Student: The target is a YCII-related domain-containing protein from an unclassified Novosphingobium, possibly just one domain of it.

Its sequence is: MGKYVMVVQSAAVPGKEAEYRDWYDAVHFHEICAIPGITGGRRLEPTGVAMGGDGPQSLVLYEIEADDPGAVMAEMAARSADGRITRSEFMDRSQSKLWIYADREMEG

The starting antibody Fv is: VH: EVQLVESGGGLIQPGGSLRLSCAASGFTFSDHPMSWVRQAPGKGLEWVSVIYLTDTAEYADSVKGRFTISRDNSKNTLYLQMSSLRAEDTAVYYCAREYLRSFDYWGQGTMVTVSS VL: DIQMTQSPFTLSASVGDRVTITCRASQSVKKILNWYQQKPGKAPKLLIYAASILGSGVPSRFSGSESGTDFTLTISSLQPEDFATYYCQQGLEVPYTFGQGTKVEIK

This is the structural model for those sequences.
């Protein structure tokens, strides 16, 4: 059983930022956290402090404990496709990006 | 205006079959998971089945193997095919739309009575 | 399966009273807990979704809150049209499950 982090960038449809935030906080975040293998997450916002340009409007880090992180991704994709993850009119899907990272063991 | 109108209820003998329909209007039907929820006379609400945007469906244990949920997006219609009906299936059957993980619109219900 | 336990089962109140109904989930449902109102002979109507967000057209005297697996529906000043049965429901995972209901009756 391995530990991973799923990194999700996303943004609201222009003009729907408040609805996007409310929906993400109350519904979407919890739909994702219900996927087997996802143990929790952190919703993050830019502070304005940056080097090289602004970060994404919305960033979420989800903690994963699973034998196969690809299976977690596949389950999320299936739930998105069939509507078990709500299709929101507030999210700009062209801005959505997702990666899964593993811890890098460092020895000093 | 969102509307859901159930039909097809009635009196049926135990072991019989019945098909319920739910006509939907006022929203993009194909964008929403749809559920059947039932209520026995004088009792609380019991979720029966959901169909998602694909052909994936889930059922309460009490009806699994006997009931089949389906949808026809070209007709904006949800169905519940019920077979091997039992007295405990007697209830008002509601069609419910799912949005944001809640049942935000309900039909008025159709009564199914299973009696000898 | 996630069990939803409501209390009280019956509540007598007068117009103008503050009414509180509670619902406990047998395990975490995150914030995906909904409240419905049902009047005799009518379909349920969504009041609150995601524990605390008012449904469309729902009066502001209704509010929802949560602490862990305990959820509360509050009616700040009971109106004549609020005498009804109230149900909580978890929408996190199938089978979706409802509380047993709380009937609010005129005192």
């Amino acid at each position: 059983m391995g530990k991973y982090v799923m990194v999700v960038q996303s943004a609201a449809v222009p003009g729907k930022e408040a609805e996007y935030r409310d929906w993400y906080d109350a519904v979407h975040f919890h739909e994702i956290c219900a996927i087997p293998g996802i143990t929790g997450g952190r919703r993050l916002e830019p502070t304005g402090v940056a080097m090289g340009g602004d970060g994404p409007q919305s960033l979420v880090l989800y903690e994963i404990e699973a034998d196969d992180p690809g299976a977690v991704m596949a389950e999320m994709a299936a739930r998105s496709a069939d509507g078990r993850i709500t299709r929101s009119e507030f999210m700009d899907r062209s801005q959505s990006k997702l990666w899964i990272y593993a811890d890098r063991e460092m020895e000093g | 205006e969102v509307q859901l109108v159930e039909s097809g209820g009635g009196l049926i003998q135990p072991g019989g079959s019945l098909r319920l329909s739910c006509a939907a209007s006022g929203f993009t039907f194909s964008d929403h998971p749809m559920s059947w929820v039932r209520q026995a006379p004088g009792k609380g609400l019991e979720w029966v089945s959901v169909i998602y945007l694909t052909d994936t469906a889930e059922y309460a244990d009490s009806v699994k193997g006997r009931f089949t949920i389906s949808r026809d997006n070209s007709k904006n219609t949800l169905y519940l095919q019920m077979s091997s009906l039992r007295a405990e299936d007697t209830a008002v059957y509601y069609c419910a739309r799912e949005y944001l993980r809640s049942f935000d619109y309900w039909g008025q219900g159709t009564m199914v009575t299973v009696s000898s | 399966d996630i069990q939803m336990t409501q209390s009280p089962f019956t509540l007598s109140a007068s117009v103008g009273d503050r009414v509180t109904i509670t619902c406990r989930a047998s395990q975490s449902v995150k914030k995906i807990l909904n409240w419905y109102q049902q009047k005799p002979g009518k379909a349920p109507k969504l009041l609150i979704y995601a524990a605390s967000i008012l449904g469309s057209g729902v009066p502001s005297r209704f509010s929802g809150s949560e602490s862990g697996t305990d959820f509360t529906l509050t009616i700040s000043s009971l109106q004549p049209e609020d005498f009804a049965t109230y149900y909580c429901q978890q929408g996190l995972e199938v089978p979706y499950t409802f509380g047993q209901g709380t009937k609010v009756e005129i005192k």

Where is the site?

Tutor: It spans helical residues from D22 to A34, plus A81 and D82, and loop residues from G83 to F90. Target residues have no prefix, while H: and L: mark the binder's heavy and light chains, each numbered sequentially. Every structure and outcome here is a computed prediction, with nothing measured experimentally.

Student: Is the H:D31->Y/H:L53->R candidate a weaker or stronger partner for the target?

Tutor: Weaker, the predictions suggest. H:D31 only grazes R87, while H:L53 lies against D82, G83 and R87 and makes a backbone-to-backbone hydrogen bond with D82. The candidate cannot be placed reliably, so its contacts are unknown. Removing an acid and adding a positive charge beside R87 may be unfavourable.

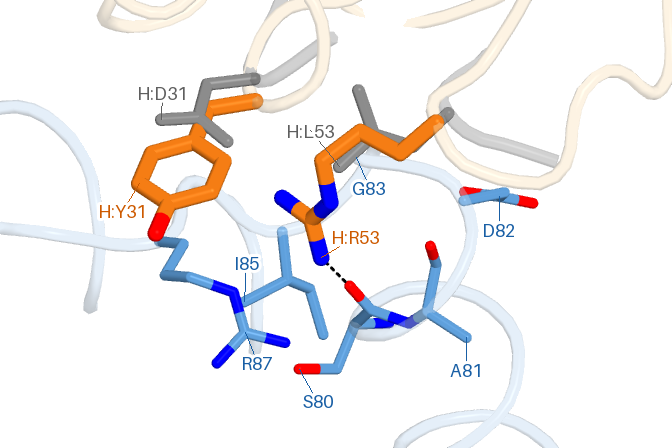
H:D31->Y/H:L53->R near D82, G83 and R87, with old side chains gray, new ones orange and target residues blue. Only one of the repeated predictions is pictured each time, with dashes for its possible hydrogen bonds; a bond that most other predictions lack is treated as absent in the text.

Student: How does L:K30->I/L:I32->T fare against the starting design?

Tutor: It is predicted to fare worse. Both original side chains rest on the target's H30, and no dependable pose emerges without them. Shorter replacements may cover that histidine poorly, though either substitution could be responsible.

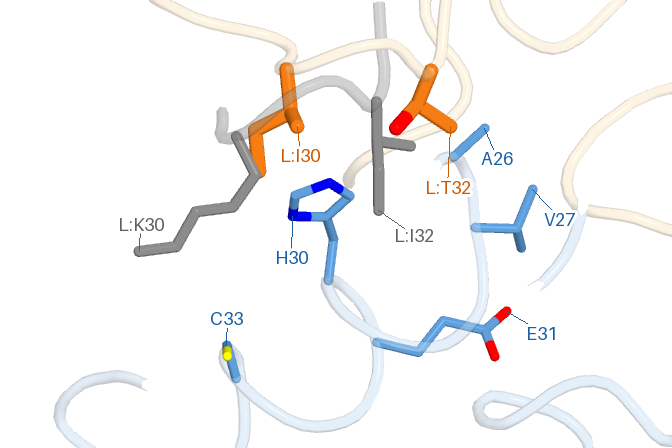
L:K30->I/L:I32->T with V27, H30 and E31.

Student: Is H:Y52->R/H:Y99->T favourable or unfavourable for binding?

Tutor: Unfavourable, as modelled. H:Y52 sits against D82 and R84, and H:Y99 rests on T86 and hydrogen-bonds to E89. The new arrangement is uncertain, but arginine might be repelled by R84, and threonine lacks tyrosine's reach.

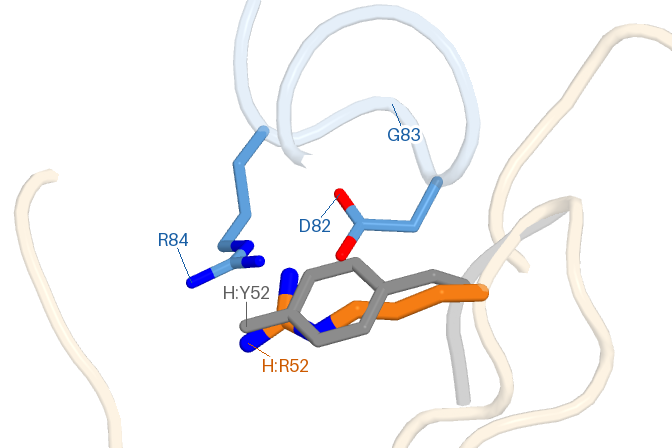
H:Y52->R with D82, G83 and R84.

Student: What impact does H:R101->W/L:A50->M have on binding?

Tutor: Negative, by prediction. H:R101 touches V27, forms a salt bridge with E31 and hydrogen-bonds to the backbone of R84. Tryptophan cannot supply that charge, and methionine may crowd A26, which L:A50 already contacts. Both ideas are inferences, since the pose is unresolved.

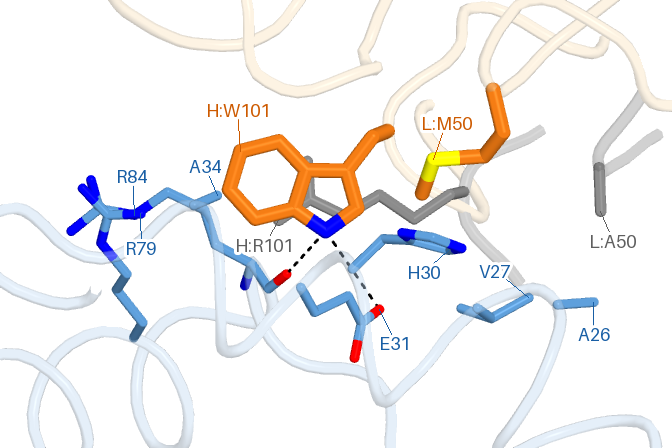
H:R101->W/L:A50->M with A26, V27, E31 and R84.

Student: I need a binder at least as good as the best design so far. Does H:Y52->L/H:R101->T clear that bar?

Tutor: No, it is expected to fall short, and its placement is unclear. Leucine offers D82 and R84 no flat ring, while threonine is uncharged and probably too short to link E31 with the R84 backbone.

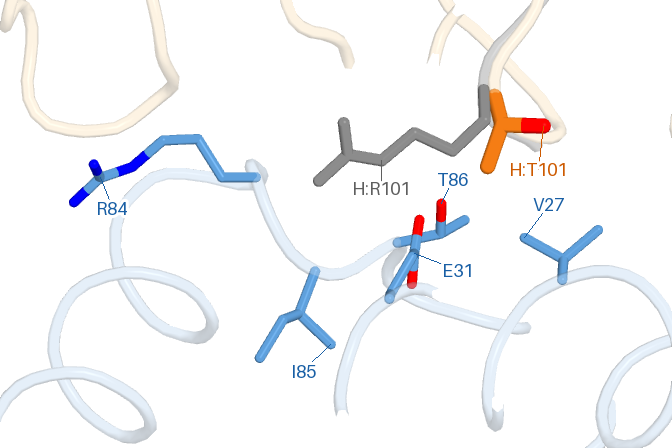
H:R101->T laid onto the earlier design's pose, with V27, E31 and R84.

Student: Does H:L100->R/L:Y49->M make this a weaker binder?

Tutor: Yes, weaker in the prediction. H:L100 leans on W23, and the framework residue L:Y49 brushes V27. There is no trustworthy pose to inspect, but a charged side chain may suit this nonpolar patch less well than leucine.

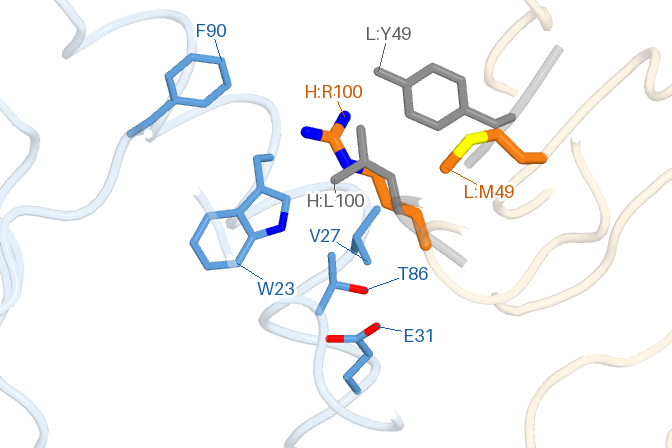
H:L100->R/L:Y49->M with W23, V27 and F90.

Student: Is H:Y52->H/H:T54->Y a weaker or stronger partner?

Tutor: Weaker, it appears from the modelling. Both original residues contact D82, and the candidate finds no clear way to sit on the target. Histidine may cover less of D82 and R84, or tyrosine may be too bulky in place of threonine.

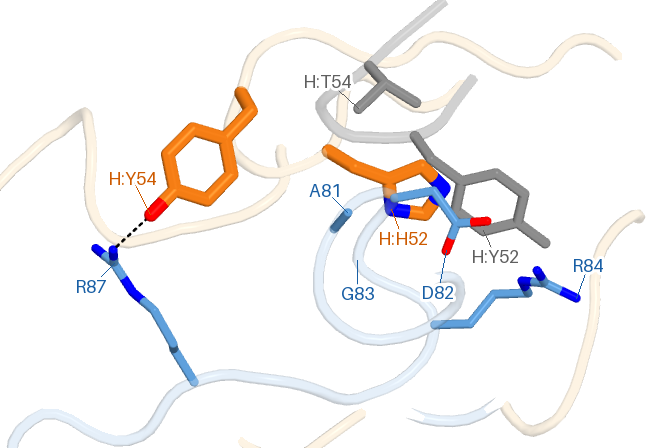
H:Y52->H/H:T54->Y with A81, D82 and R84.

Student: How does H:E98->I fare?

Tutor: Better, according to the predictions, and it becomes the best design so far. Neither glutamate nor isoleucine makes lasting contact with the target, and H:R101 even loses its contact with V27, so the contacts do not explain the gain. Removing a charge may settle the heavy chain's third binding loop, CDR-H3.

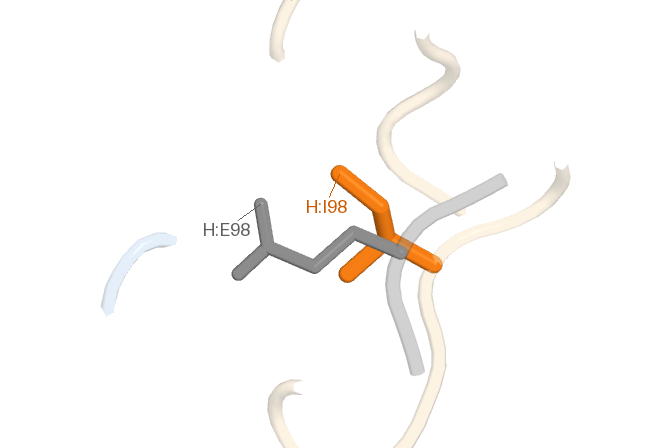
H:E98->I, with no target residue close enough to be drawn.

Student: With H:I98 carried forward, is H:Y52->P/H:L100->F favourable or unfavourable?

Tutor: Strongly unfavourable, as computed, with no reliable pose. Proline removes the ring lying against D82 and R84 and may distort the backbone. H:L100 now rests on T86, where phenylalanine could be too large.

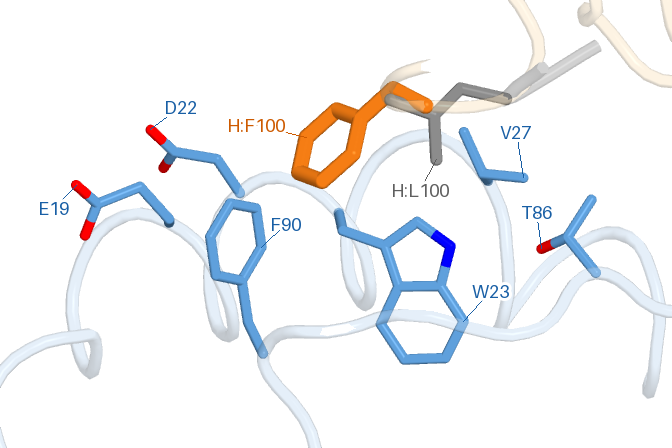
H:Y52->P/H:L100->F, showing H:L100->F with W23, V27 and T86.

Student: How would you describe the impact of H:Y99->R?

Tutor: Negative, the predictions say. Tyrosine lies on T86 and hydrogen-bonds to E89, whereas arginine loses T86 and only skims E89. An opposite charge near that glutamate seems a poor substitute for a well-placed ring and hydroxyl.

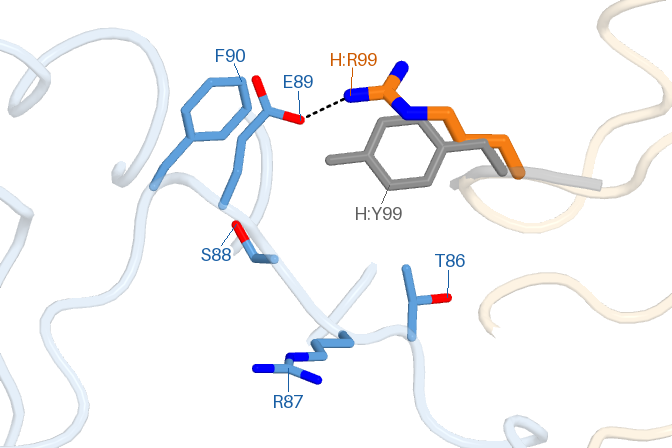
H:Y99->R with T86, R87 and E89.

Student: Does H:P33->S/L:K30->Y at least match the best design so far?

Tutor: No, it is predicted to fall short. L:Y30 keeps the contact with H30 and adds A34, and H:R101 gains contact with R84. However, H:S33 gives up proline's fit against G83 and just brushes D82. That loss may outweigh the gains, though neither substitution appears alone.

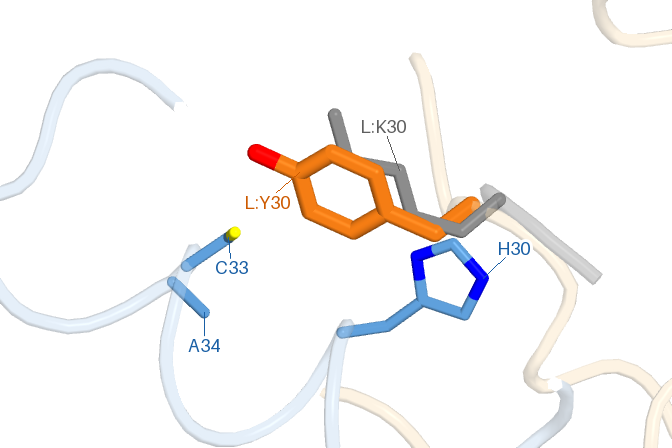
H:P33->S/L:K30->Y, showing L:K30->Y with H30, C33 and A34.

Student: Does H:Y52->D/L:K31->S weaken binding?

Tutor: Yes, predicted binding is far weaker, and the pose is uncertain. Aspartate replaces the ring with a negative charge beside D82, which could repel it. L:K31 only lightly touches A26 and H30, so the heavy-chain substitution is the likelier cause.

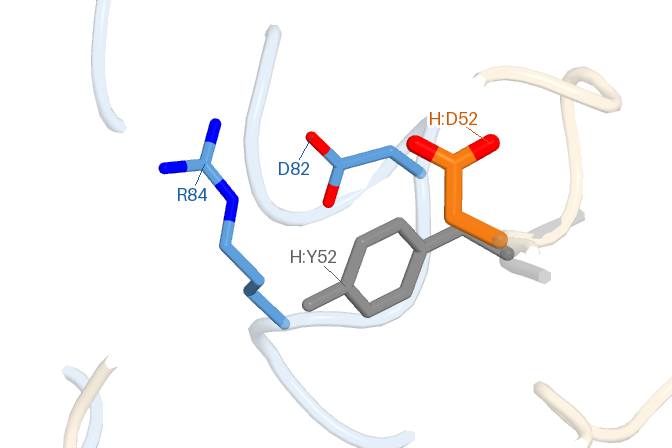
H:Y52->D with D82 and R84.

Student: Is H:Y52->V/H:R101->K a weaker or stronger partner?

Tutor: Much weaker, it appears, with no convincing modelled pose. Lysine keeps the charge but lacks arginine's broad, branched tip, which may be needed to engage E31 and the R84 backbone together. Valine also removes the ring at H:52, so the causes cannot be separated.

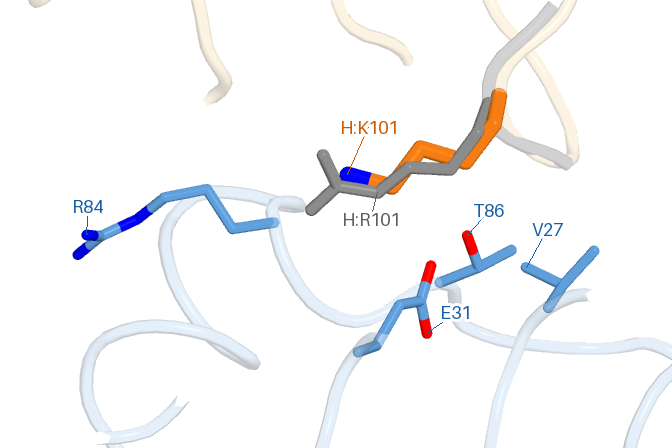
H:R101->K with V27, E31 and R84.

Student: How does H:D31->N/H:Y99->S fare?

Tutor: Far worse, by prediction. In the best design so far, H:D31 forms a salt bridge with R87, which neutral asparagine cannot make. Serine is probably too small to span T86 and E89, although the candidate's placement is too doubtful to confirm this.

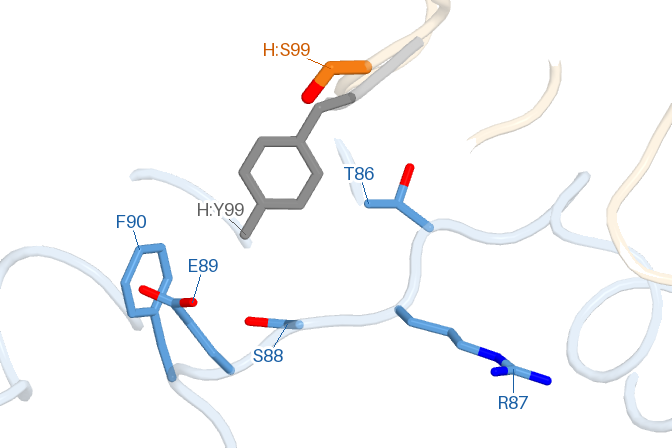
H:Y99->S with T86, R87 and E89.

Student: Is H:Y99->K favourable or unfavourable?

Tutor: Markedly unfavourable in the model. This substitution alone leaves no dependable pose. As with arginine, a flexible positive side chain seems unable to replace tyrosine on T86, even with E89 nearby.

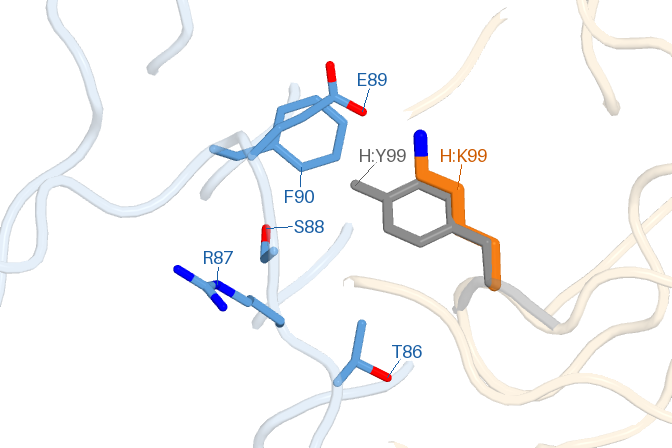
H:Y99->K laid onto the earlier design's pose, with T86 and E89.

Student: What is the impact of L:I53->R/L:G91->Q?

Tutor: Positive, as predicted, giving a new best design so far. L:I53 only grazes D22 and A26, whereas L:R53 forms a salt bridge with D22 and lies against A26. That plausibly outweighs a new closeness between the positive charges of H:R101 and R79. Neither residue at L:91 steadily contacts the target, but an indirect contribution remains possible.

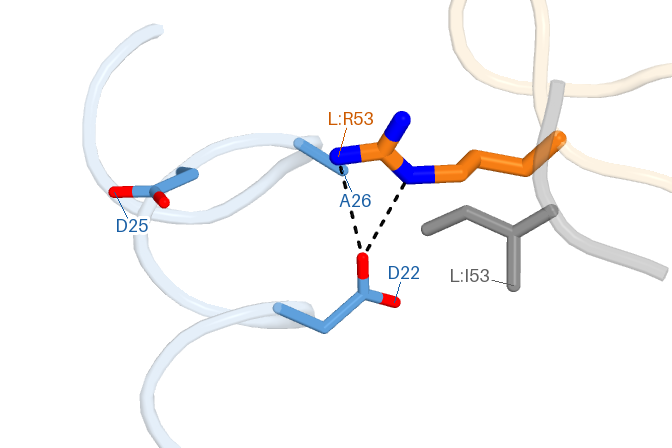
L:I53->R with D22, D25 and A26.

Student: With both carried forward, does L:I32->F/L:S52->N at least match the best design so far?

Tutor: Yes, it is predicted to surpass it, and both substitutions stay. L:I32 touches only H30, while L:F32 spreads over V27, H30 and E31. L:K30 gains A34 as L:L92 loses it, and L:R53 settles against D22. The broad ring probably fits the helix better, but L:52, which stays clear of the target before and after, could also contribute.

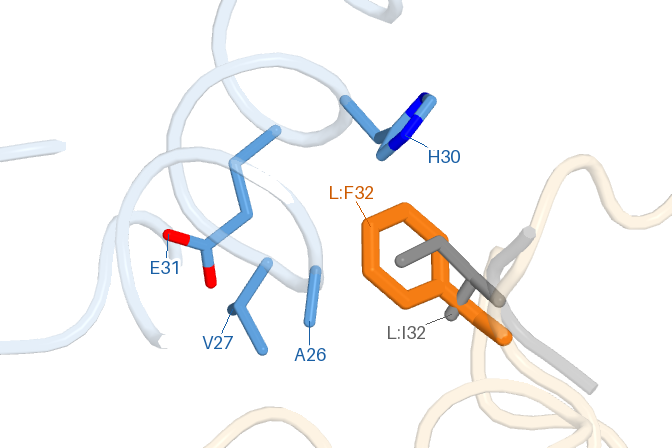
L:I32->F with V27, H30 and E31.

Student: Which design is best overall?

Tutor: The one carrying H:E98->I/L:I32->F/L:S52->N/L:I53->R/L:G91->Q. It is predicted to bind far better than the start, with a confidently modelled interface.

Its sequence is: VH: EVQLVESGGGLIQPGGSLRLSCAASGFTFSDHPMSWVRQAPGKGLEWVSVIYLTDTAEYADSVKGRFTISRDNSKNTLYLQMSSLRAEDTAVYYCARIYLRSFDYWGQGTMVTVSS VL: DIQMTQSPFTLSASVGDRVTITCRASQSVKKFLNWYQQKPGKAPKLLIYAANRLGSGVPSRFSGSESGTDFTLTISSLQPEDFATYYCQQQLEVPYTFGQGTKVEIK

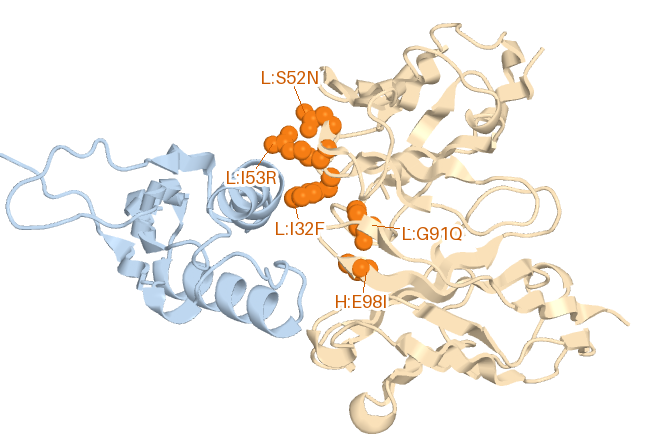
The final complex, with the target pale blue, the binder pale orange and side chains that differ from the start as orange spheres.

Student: What does this target want from a binder?

Tutor: Around D82 to R87, the predictions favour keeping the heavy chain's fit: proline at H:33 against G83, tyrosine at H:52 against D82 and R84, leucine at H:53 with its backbone bond to D82, and compact threonine at H:54. They favour tyrosine at H:99 on T86, although its hydrogen bond to E89 is absent from the final design, and nonpolar residues at H:98 and H:100.

They also favour specific charge pairs, namely H:D31 with R87, H:R101 with E31 and L:R53 with D22, together with an aromatic L:F32 across V27, H30 and E31 and a small L:A50 beside A26.

The clearest thing to avoid is arginine or lysine at H:99. Replacing H:Y52 or H:R101 also accompanies weaker predicted binding every time, but always alongside another substitution, so their individual importance remains an inference.